The target was sex-regulated protein janus-B from the obscura group, possibly a single domain of it: MKILNYFSSIGQCAKPILRTYTSPAADLLKLPRVDIKEGKLRYLLLSVYIHGETKHARTVVRGWNTDSHDDIYYKNVRAMEKLGLCTKCLGGGKMDNDESARKIKIHGSCKTFGAANHHKTKEILLSSSKYKNFNITVKK

The starting nanobody, numbered sequentially along its chain: QVQLVESGGGLVQAEGSLRLSCLVSGDVFSSAILGWYRQAPGKQREFVARIFSKGKTHYADSVRGRFTISKDNSKKTLYLQMGSLQPEDTAVYYCRLEYRGDYWGQGTQVTVSS

Predicted structure:
């Protein structure tokens, strides 16, 4: 879906905003809400938004098995910044994601960012097609 | 309470150099993720550089090779050494600190004349 043409000829568009496509806004809408690995992992809850515009933020869940939550933040902020998007960490934690048993346990916190709102994380997981039928529990 | 104060901005000729500083109050400096962002008039704020608590760094493509981010934990000061400056680098530069919260400085103006 493209109107790359508009900033010049067809262009015109210098006002590309009037067409919904290539912009950071379009890339924001395409971001997967959930991208986590199976097994024991660290996760972050991230707010992703267009630089300077926080009213259209999307909250996403990202996580994998790593020694530090900073690794997750580093990879994701690099990816988002290539799309013109800004990232704010809303906290983190850990998950035990047993996909064969269709169970996820959410717990813990992140040293740098503190604890995420794990119930918000659960809501996001349950909104996804992959995890909507999982038994998801939050530990204190 | 965490407060961030930028300094070192000013007017510089193209191809010149400038070093920005960001002094941080509070005990979280060494554990935080620290960064520089910039905003030119009429444009969105953009990422410039970031340094993680253990020293890993990340740069925007537009500044890689010309700018260097560093920090001094004992002075609680974040630095941005800017070299080979061009008029396109003209902006207000902001420091950012992330640790349990998200904190921004007030900004320092950098103007690069041709």
């Amino acid at each position: 879906m493209k109107i790359l043409n508009y900033f010049s000829s067809i262009g015109q568009c210098a006002k590309p905003i009037l067409r919904t496509y290539t912009s950071p806004a379009a890339d924001l809408l395409k971001l997967p809400r959930v991208d986590i690995k199976e097994g024991k992992l660290r996760y972050l809850l991230l707010s992703v938004y267009i630089h300077g515009e926080t009213k259209h933020a999307r909250t996403v869940v990202r996580g994998w098995n790593t020694d530090s939550h900073d690794d997750i933040y580093y990879k994701n902020v690099r990816a988002m910044e290539k799309l013109g998007l800004c990232t704010k960490c809303l906290g983190g934690g850990k998950m035990d994601n047993d996909e064969s048993a269709r169970k996820i346990k959410i717990h813990g916190s992140c040293k740098t960012f503190g604890a995420a709102n794990h119930h918000k994380t659960k809501e996001i997981l349950l909104s996804s097609s992959k995890y909507k039928n999982f038994n998801i529990t939050v530990k204190k | 309470q965490v407060q961030l104060v930028e300094s070192g901005g000013g007017l510089v000729q193209a191809e010149g150099s400038l070093r920005l500083s960001c002094l941080v109050s509070g005990d979280v400096f060494s554990s935080a993720i620290l960064g520089w962002y910039r905003q030119a008039p009429g444009k969105q704020r953009e990422f410039v550089a970031r340094i993680f608590s253990k020293g890993k760094t990340h740069y925007a493509d537009s500044v890689r090779g010309r700018f260097t981010i560093s920090k001094d934990n004992s002075k609680k000061t974040l630095y941005l050494q800017m070299g080979s400056l061009q008029p396109e680098d003209t902006a207000v530069y902001y420091c950012r600190l992330e640790y349990r919260g998200d904190y921004w400085g007030q900004g320092t103006q950098v103007t690069v004349s041709s």

The structures and binding effects described here, however plausible, were computed rather than measured.

## Trial 1: E98D+D102W

With E98D+D102W in CDR3, the nanobody scored far below the starting design. Its E98 had hydrogen-bonded to and rested against the target's helical Y73, while D102 lay against the target's strand residue K88. The variant could not be placed reliably. A shorter acid may have fallen short of Y73, or tryptophan may have been too bulky, but the two effects could not be separated.

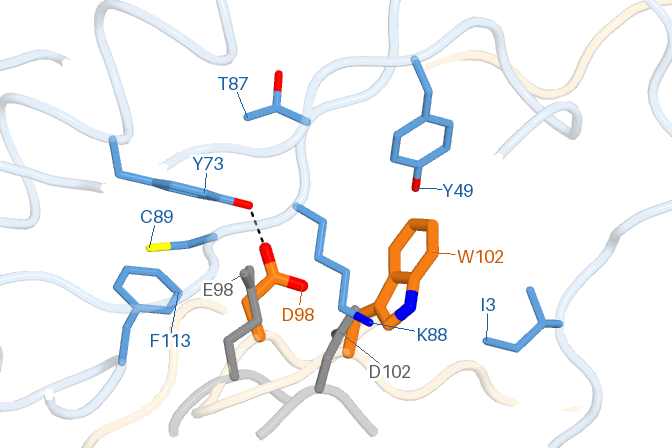
E98D+D102W near the target's Y73, K88 and F113, with old side chains in gray, new ones in orange and target residues in blue. In every panel, a dashed line is a polar contact in that particular model; the text counts only contacts that most of the models share.

## Trial 2: R50F

R50F, in CDR2, made the modelled interaction much weaker. The arginine had lain against V77 on the target's helix and formed a salt bridge with nearby E81. Phenylalanine gave no dependable binding geometry, possibly because a rigid, uncharged ring could not replace that charge pairing.

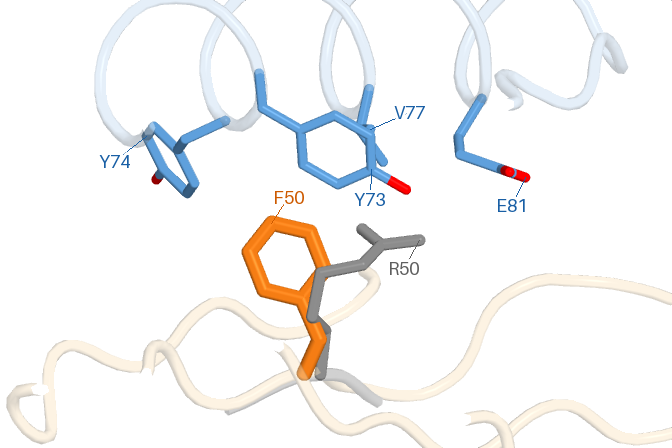
R50F beside the target's V77 and E81.

## Trial 3: F52T+Y99P

F52T+Y99P was predicted to bind worse than the starting design. In CDR2, F52 had covered the target's D70, Y73 and Y74, whereas the small threonine held no consistent contact. In CDR3, position 99 moved from the target's T112 to F113, and the neighboring R100 lost its backbone hydrogen bond with T112 and its contact with G114. New contacts with the target's Y49 and H51 evidently did not compensate, and either change could have been responsible.

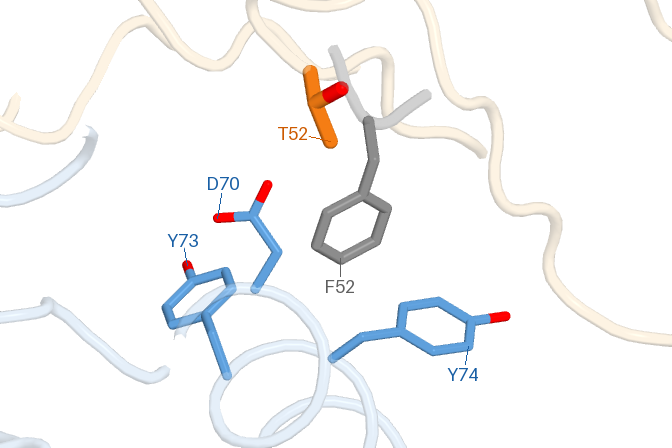
F52T next to the target's D70, Y73 and Y74.

## Trial 4: I33H

The CDR1 change I33H left predicted binding about the same. Isoleucine had touched the target's Y73, T112 and F113. Histidine kept the latter two and exchanged Y73 for a hydrogen bond to the target's D70, while the binder's F52 lost contact with D70. The trade looked even, and the starting sequence remained the working design.

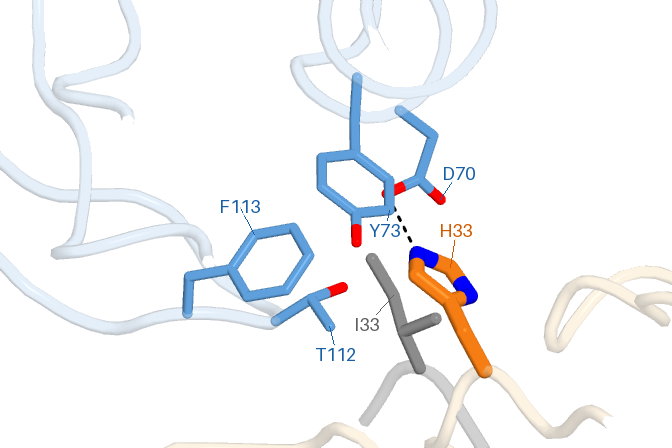
I33H among the target's D70, Y73, T112 and F113.

## Trial 5: Y99M

Y99M scored level with the working design and was not kept. Methionine rested on the target's loop residue T112 as tyrosine had, suggesting that this contact did not need a ring. The binder's R100 lost its hydrogen bond to the backbone of the target's K111 and its contact with G114, at no evident cost.

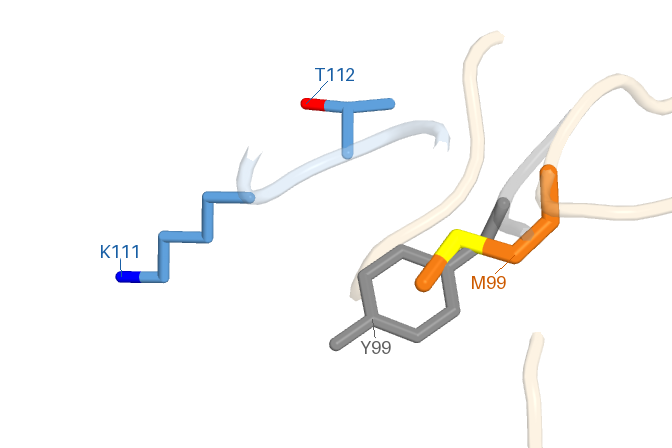
Y99M by the target's K111 and T112.

## Trial 6: F52L

With F52L alone, the modelled interaction got weaker. Phenylalanine's contacts with the target's D70, Y73 and Y74 gave way to an uncertain placement of the nanobody. Since leucine is also hydrophobic, the result suggested that the flat ring itself suited the two tyrosines.

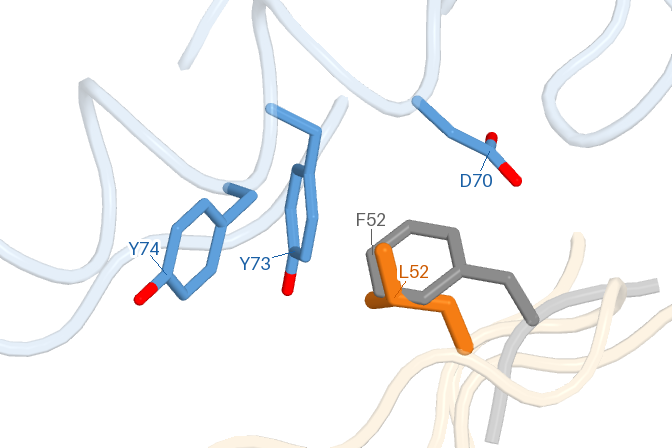
F52L facing the target's D70, Y73 and Y74.

## Trial 7: Y99R

Y99R made no real difference to predicted binding and was set aside. Where tyrosine had leaned on the target's T112, arginine only grazed K111, T112 and F113, and the binder's R100 lost its hydrogen bonds to that loop's backbone. The contacts did not explain why this cost so little, but the side chain at 99 seemed to contribute only modestly.

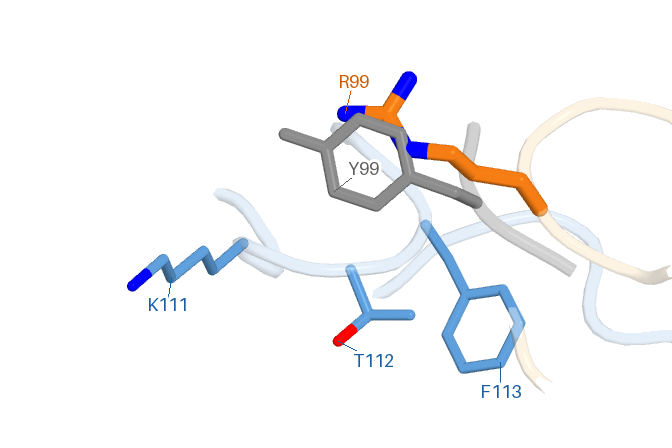
Y99R alongside the target's K111, T112 and F113.

## Trial 8: R100S

The design carrying R100S was predicted to bind far worse. R100 had hydrogen-bonded to the backbone of the target's K111, paired backbone to backbone with T112 and lain against G114. With serine, no trustworthy complex emerged. The previous trial had tolerated losing those hydrogen bonds, so arginine's length or charge may have mattered more than any single bond.

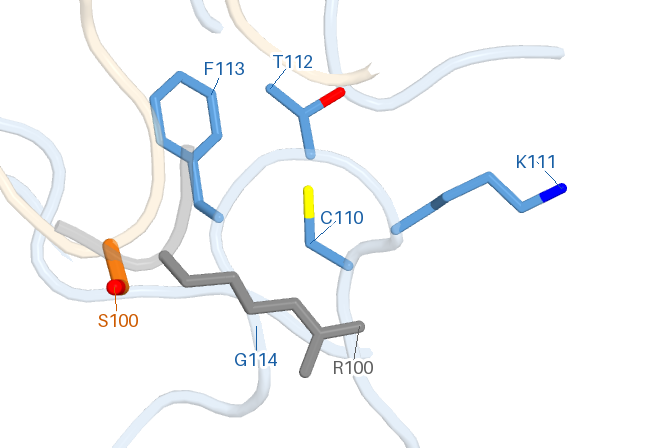
R100S at the target loop from C110 to G114.

## Trial 9: H58W+E98W

H58W+E98W scored far below the working design. In CDR2, H58 had sat against the target's Y74 and R78, and E98 had hydrogen-bonded to Y73. With both tryptophans, the nanobody's position was unresolved. Crowding or removal of the acid at 98 were plausible causes, though neither change was tested alone.

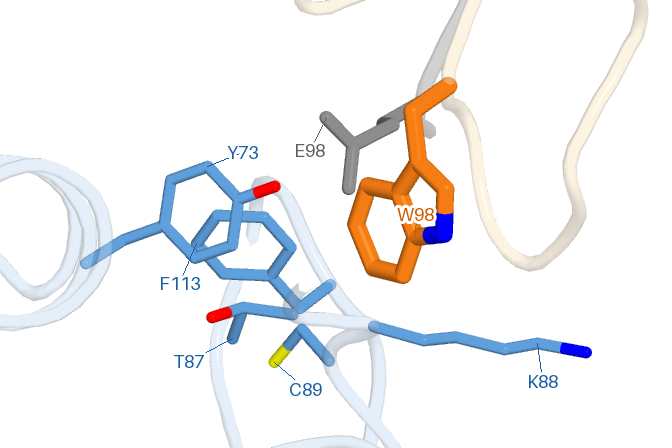
E98W near the target's Y73, K88 and F113.

## Trial 10: I33V+S53T

I33V+S53T strengthened the modelled interaction and became the working design. Valine kept the contact with the target's Y73 but gave up T112 and F113. In CDR2, S53 had only brushed the target's D70, whereas T53 pressed against it and hydrogen-bonded through both backbone and side chain.

The binder's K54 and S31 also gained backbone hydrogen bonds, to the target's D70 and T112 respectively. Its H58 moved from Y74 to E81, and its R96 lost a bond to the backbone of the target's T87. A closer fit around D70 was a plausible reason for the gain, but the credit belonged to the pair.

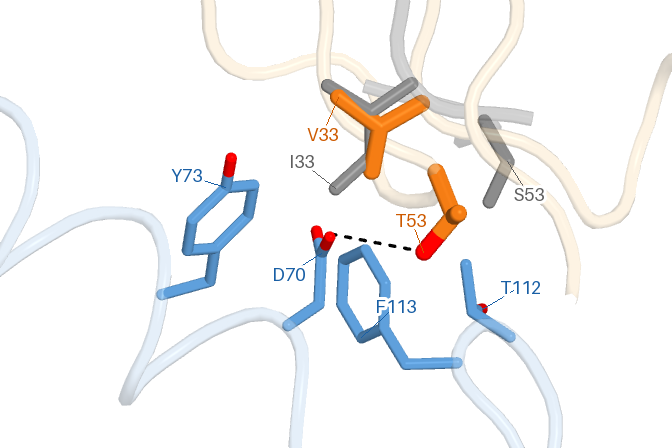
I33V+S53T with the target's D70, Y73, T112 and F113.

## Trial 11: F52W+Y99F

Predicted binding was far worse with F52W+Y99F. F52 had lain on the target's D70, Y73 and Y74, and Y99 on T112, but the variant had no reliable placement. Position 99 had already accepted methionine and arginine, which made an oversized ring at 52 the likelier cause, though it was not isolated.

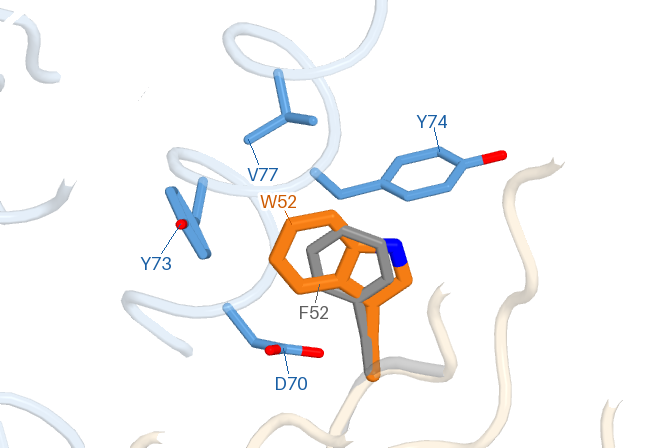
F52W, laid onto the earlier design's pose, with the target's D70, Y73, Y74 and V77.

## Trial 12: F52L+D102E

Under F52L+D102E, the modelled interaction became much weaker. Leucine still touched the target's Y73 and Y74 but not D70. D102 had by now been only skimming the target's K88, and the longer glutamate hydrogen-bonded to the target's Y49 instead.

Despite new contacts with the target's V77, E81 and F113, the binder lost the backbone hydrogen bonds from T53 to D70 and from S31 to T112. This agreed with leucine's earlier result, although D102E may have added to the loss.

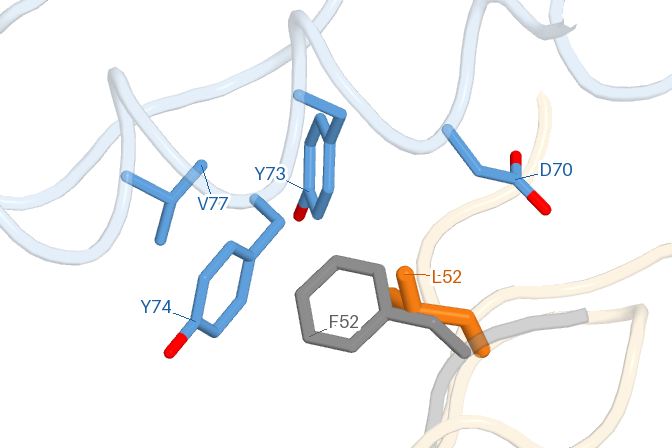
F52L against the target's D70, Y73, Y74 and V77.

## Trial 13: K56R

K56R, in CDR2, scored above the working design and was carried forward. Lysine had simply rested on the target's Y74. Arginine kept that contact, lay against D71 and formed salt bridges with both D70 and D71, probably because its broad guanidinium group could span the adjacent acids. The binder's F52 exchanged D70 for V77, and T53 sat less snugly on D70 while keeping its hydrogen bonds.

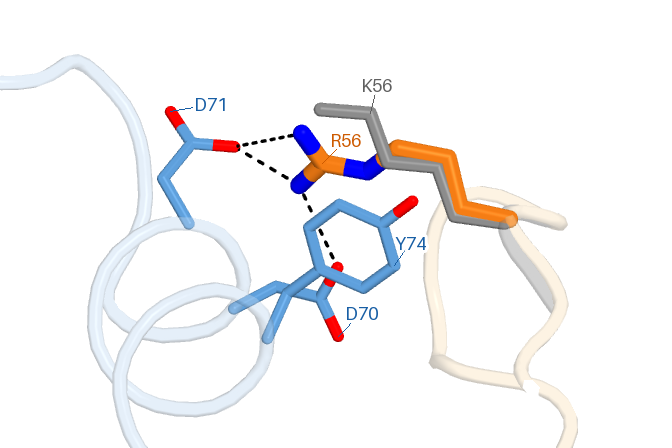
K56R by the target's D70, D71 and Y74.

## Trial 14: S31D

With S31D in CDR1, the nanobody was predicted to bind better, and the change joined the working design. Serine's backbone had hydrogen-bonded to the target's T112. Aspartate preserved this bond, rested against the target's K111 and formed a salt bridge with it. Either the charge pairing or the added contact could have helped.

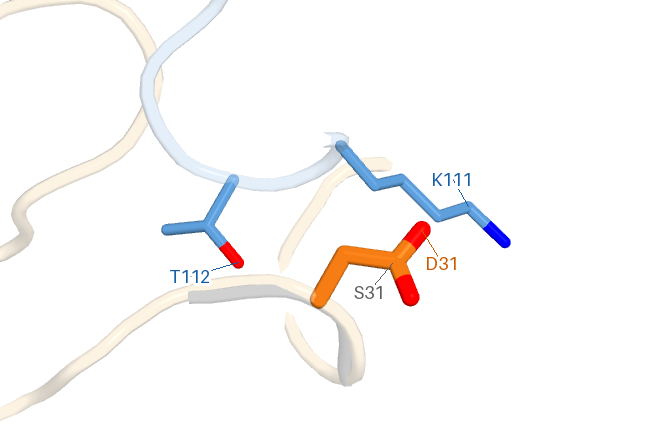
S31D beside the target's K111 and T112.

## Trial 15: D102Y

The modelled interaction got stronger with D102Y, which was also kept. Aspartate had hardly reached the target's K88, while tyrosine lay against it, and the binder's E98 gained a contact with the target's F113. A ring along the lysine's hydrocarbon stretch apparently offered more than a poorly placed opposite charge.

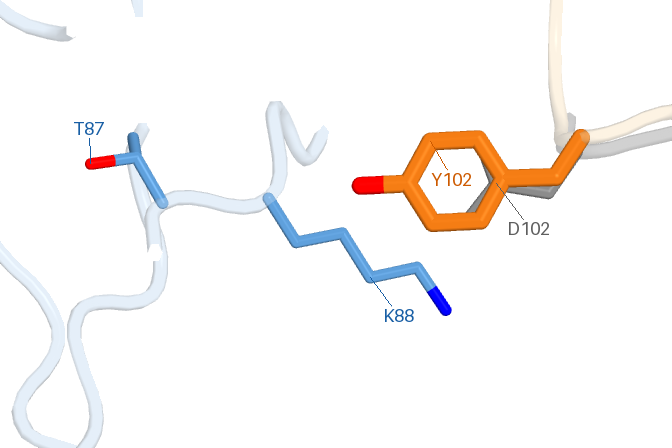
D102Y next to the target's T87 and K88.

## Trial 16: T53H

T53H fell far below the working design. Histidine retained the backbone hydrogen bond to the target's D70 and leaned on that residue, but threonine's side-chain hydrogen bond was gone. The site seemed to suit a compact hydroxyl-bearing residue better than a ring.

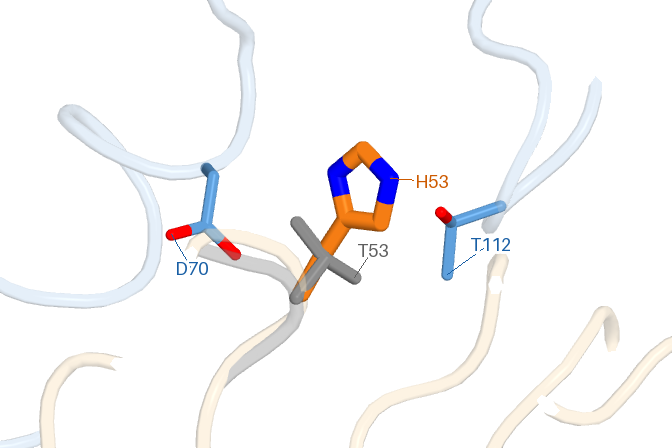
T53H near the target's D70 and T112.

## Trial 17: F52M+T53N

F52M+T53N was predicted to bind much worse. Methionine touched the target's D70 and Y73, abandoning phenylalanine's contacts with Y74 and V77. Asparagine hydrogen-bonded to the target's D70 and T112 but lacked threonine's backbone bond to D70.

The nanobody shifted on the target, bringing its H58 onto Y74 and costing its K54 both the hold on D70 and a salt bridge with D71. The pair appeared to unseat CDR2, with the share of each change unknown.

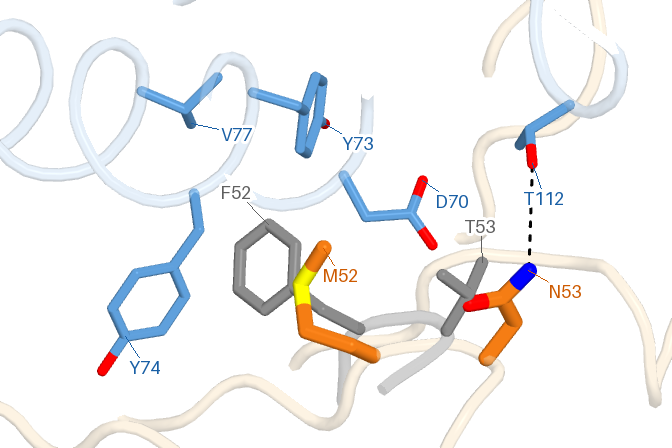
F52M+T53N among the target's D70, Y73, Y74, V77 and T112.

## Trial 18: D31W

D31W scored about the same as the working design, so aspartate stayed. Both residues rested on the target's K111 and made the backbone hydrogen bond to T112. The salt bridge seen when D31 was introduced was no longer evident in the working design, which suggested that contact with K111 counted for more than charge.

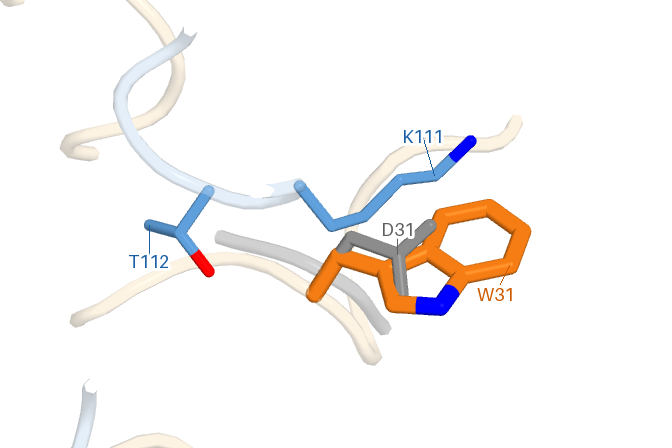
D31W at the target's K111 and T112.

## The final design and what the target favored

The best design overall carried S31D+I33V+S53T+K56R+D102Y. It was predicted to bind far better than the start, with a confidently modelled interface.

Its sequence was: QVQLVESGGGLVQAEGSLRLSCLVSGDVFSDAVLGWYRQAPGKQREFVARIFTKGRTHYADSVRGRFTISKDNSKKTLYLQMGSLQPEDTAVYYCRLEYRGYYWGQGTQVTVSS

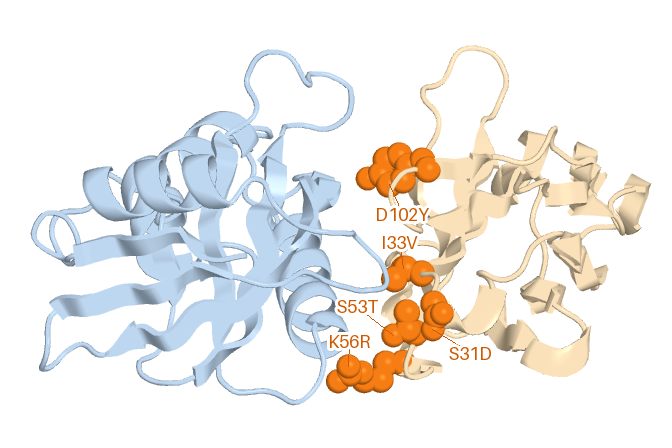
The whole final complex, with the target in pale blue, the binder in pale orange and side chains that differ from the start as orange spheres.

The predictions favored a binder that held both the target's helix from D70 to E81 and its loop from K111 to G114. At the acidic end of the helix, they favored positive charge and well-placed hydrogen-bond donors. The binder's R56 paired with D70 and D71, its K54 paired with D67 and D71, and its compact T53 bonded to D70.

Further along, the target's Y73, Y74 and V77 were best served by phenylalanine at binder position 52, as every variant replacing it scored lower. The binder's V33 and E98 also met Y73, and its H58 met R78 and E81. Both variants that altered E98 fared much worse, though each carried another change.

At the target's loop, the predictions favored arginine at binder position 100 and a residue at 31 able to lie against K111, whether aspartate or tryptophan. Position 99 tolerated tyrosine, methionine or arginine. On the target's strand, K88 was better matched by tyrosine than by aspartate at binder position 102.

The clearest single changes to avoid were R100S, T53H, F52L and R50F, even though R50 was not among the final design's consistent contacts. Paired changes that put tryptophan at 52, 58, 98 or 102, or proline at 99, were also disfavored, without showing that those residues were individually to blame.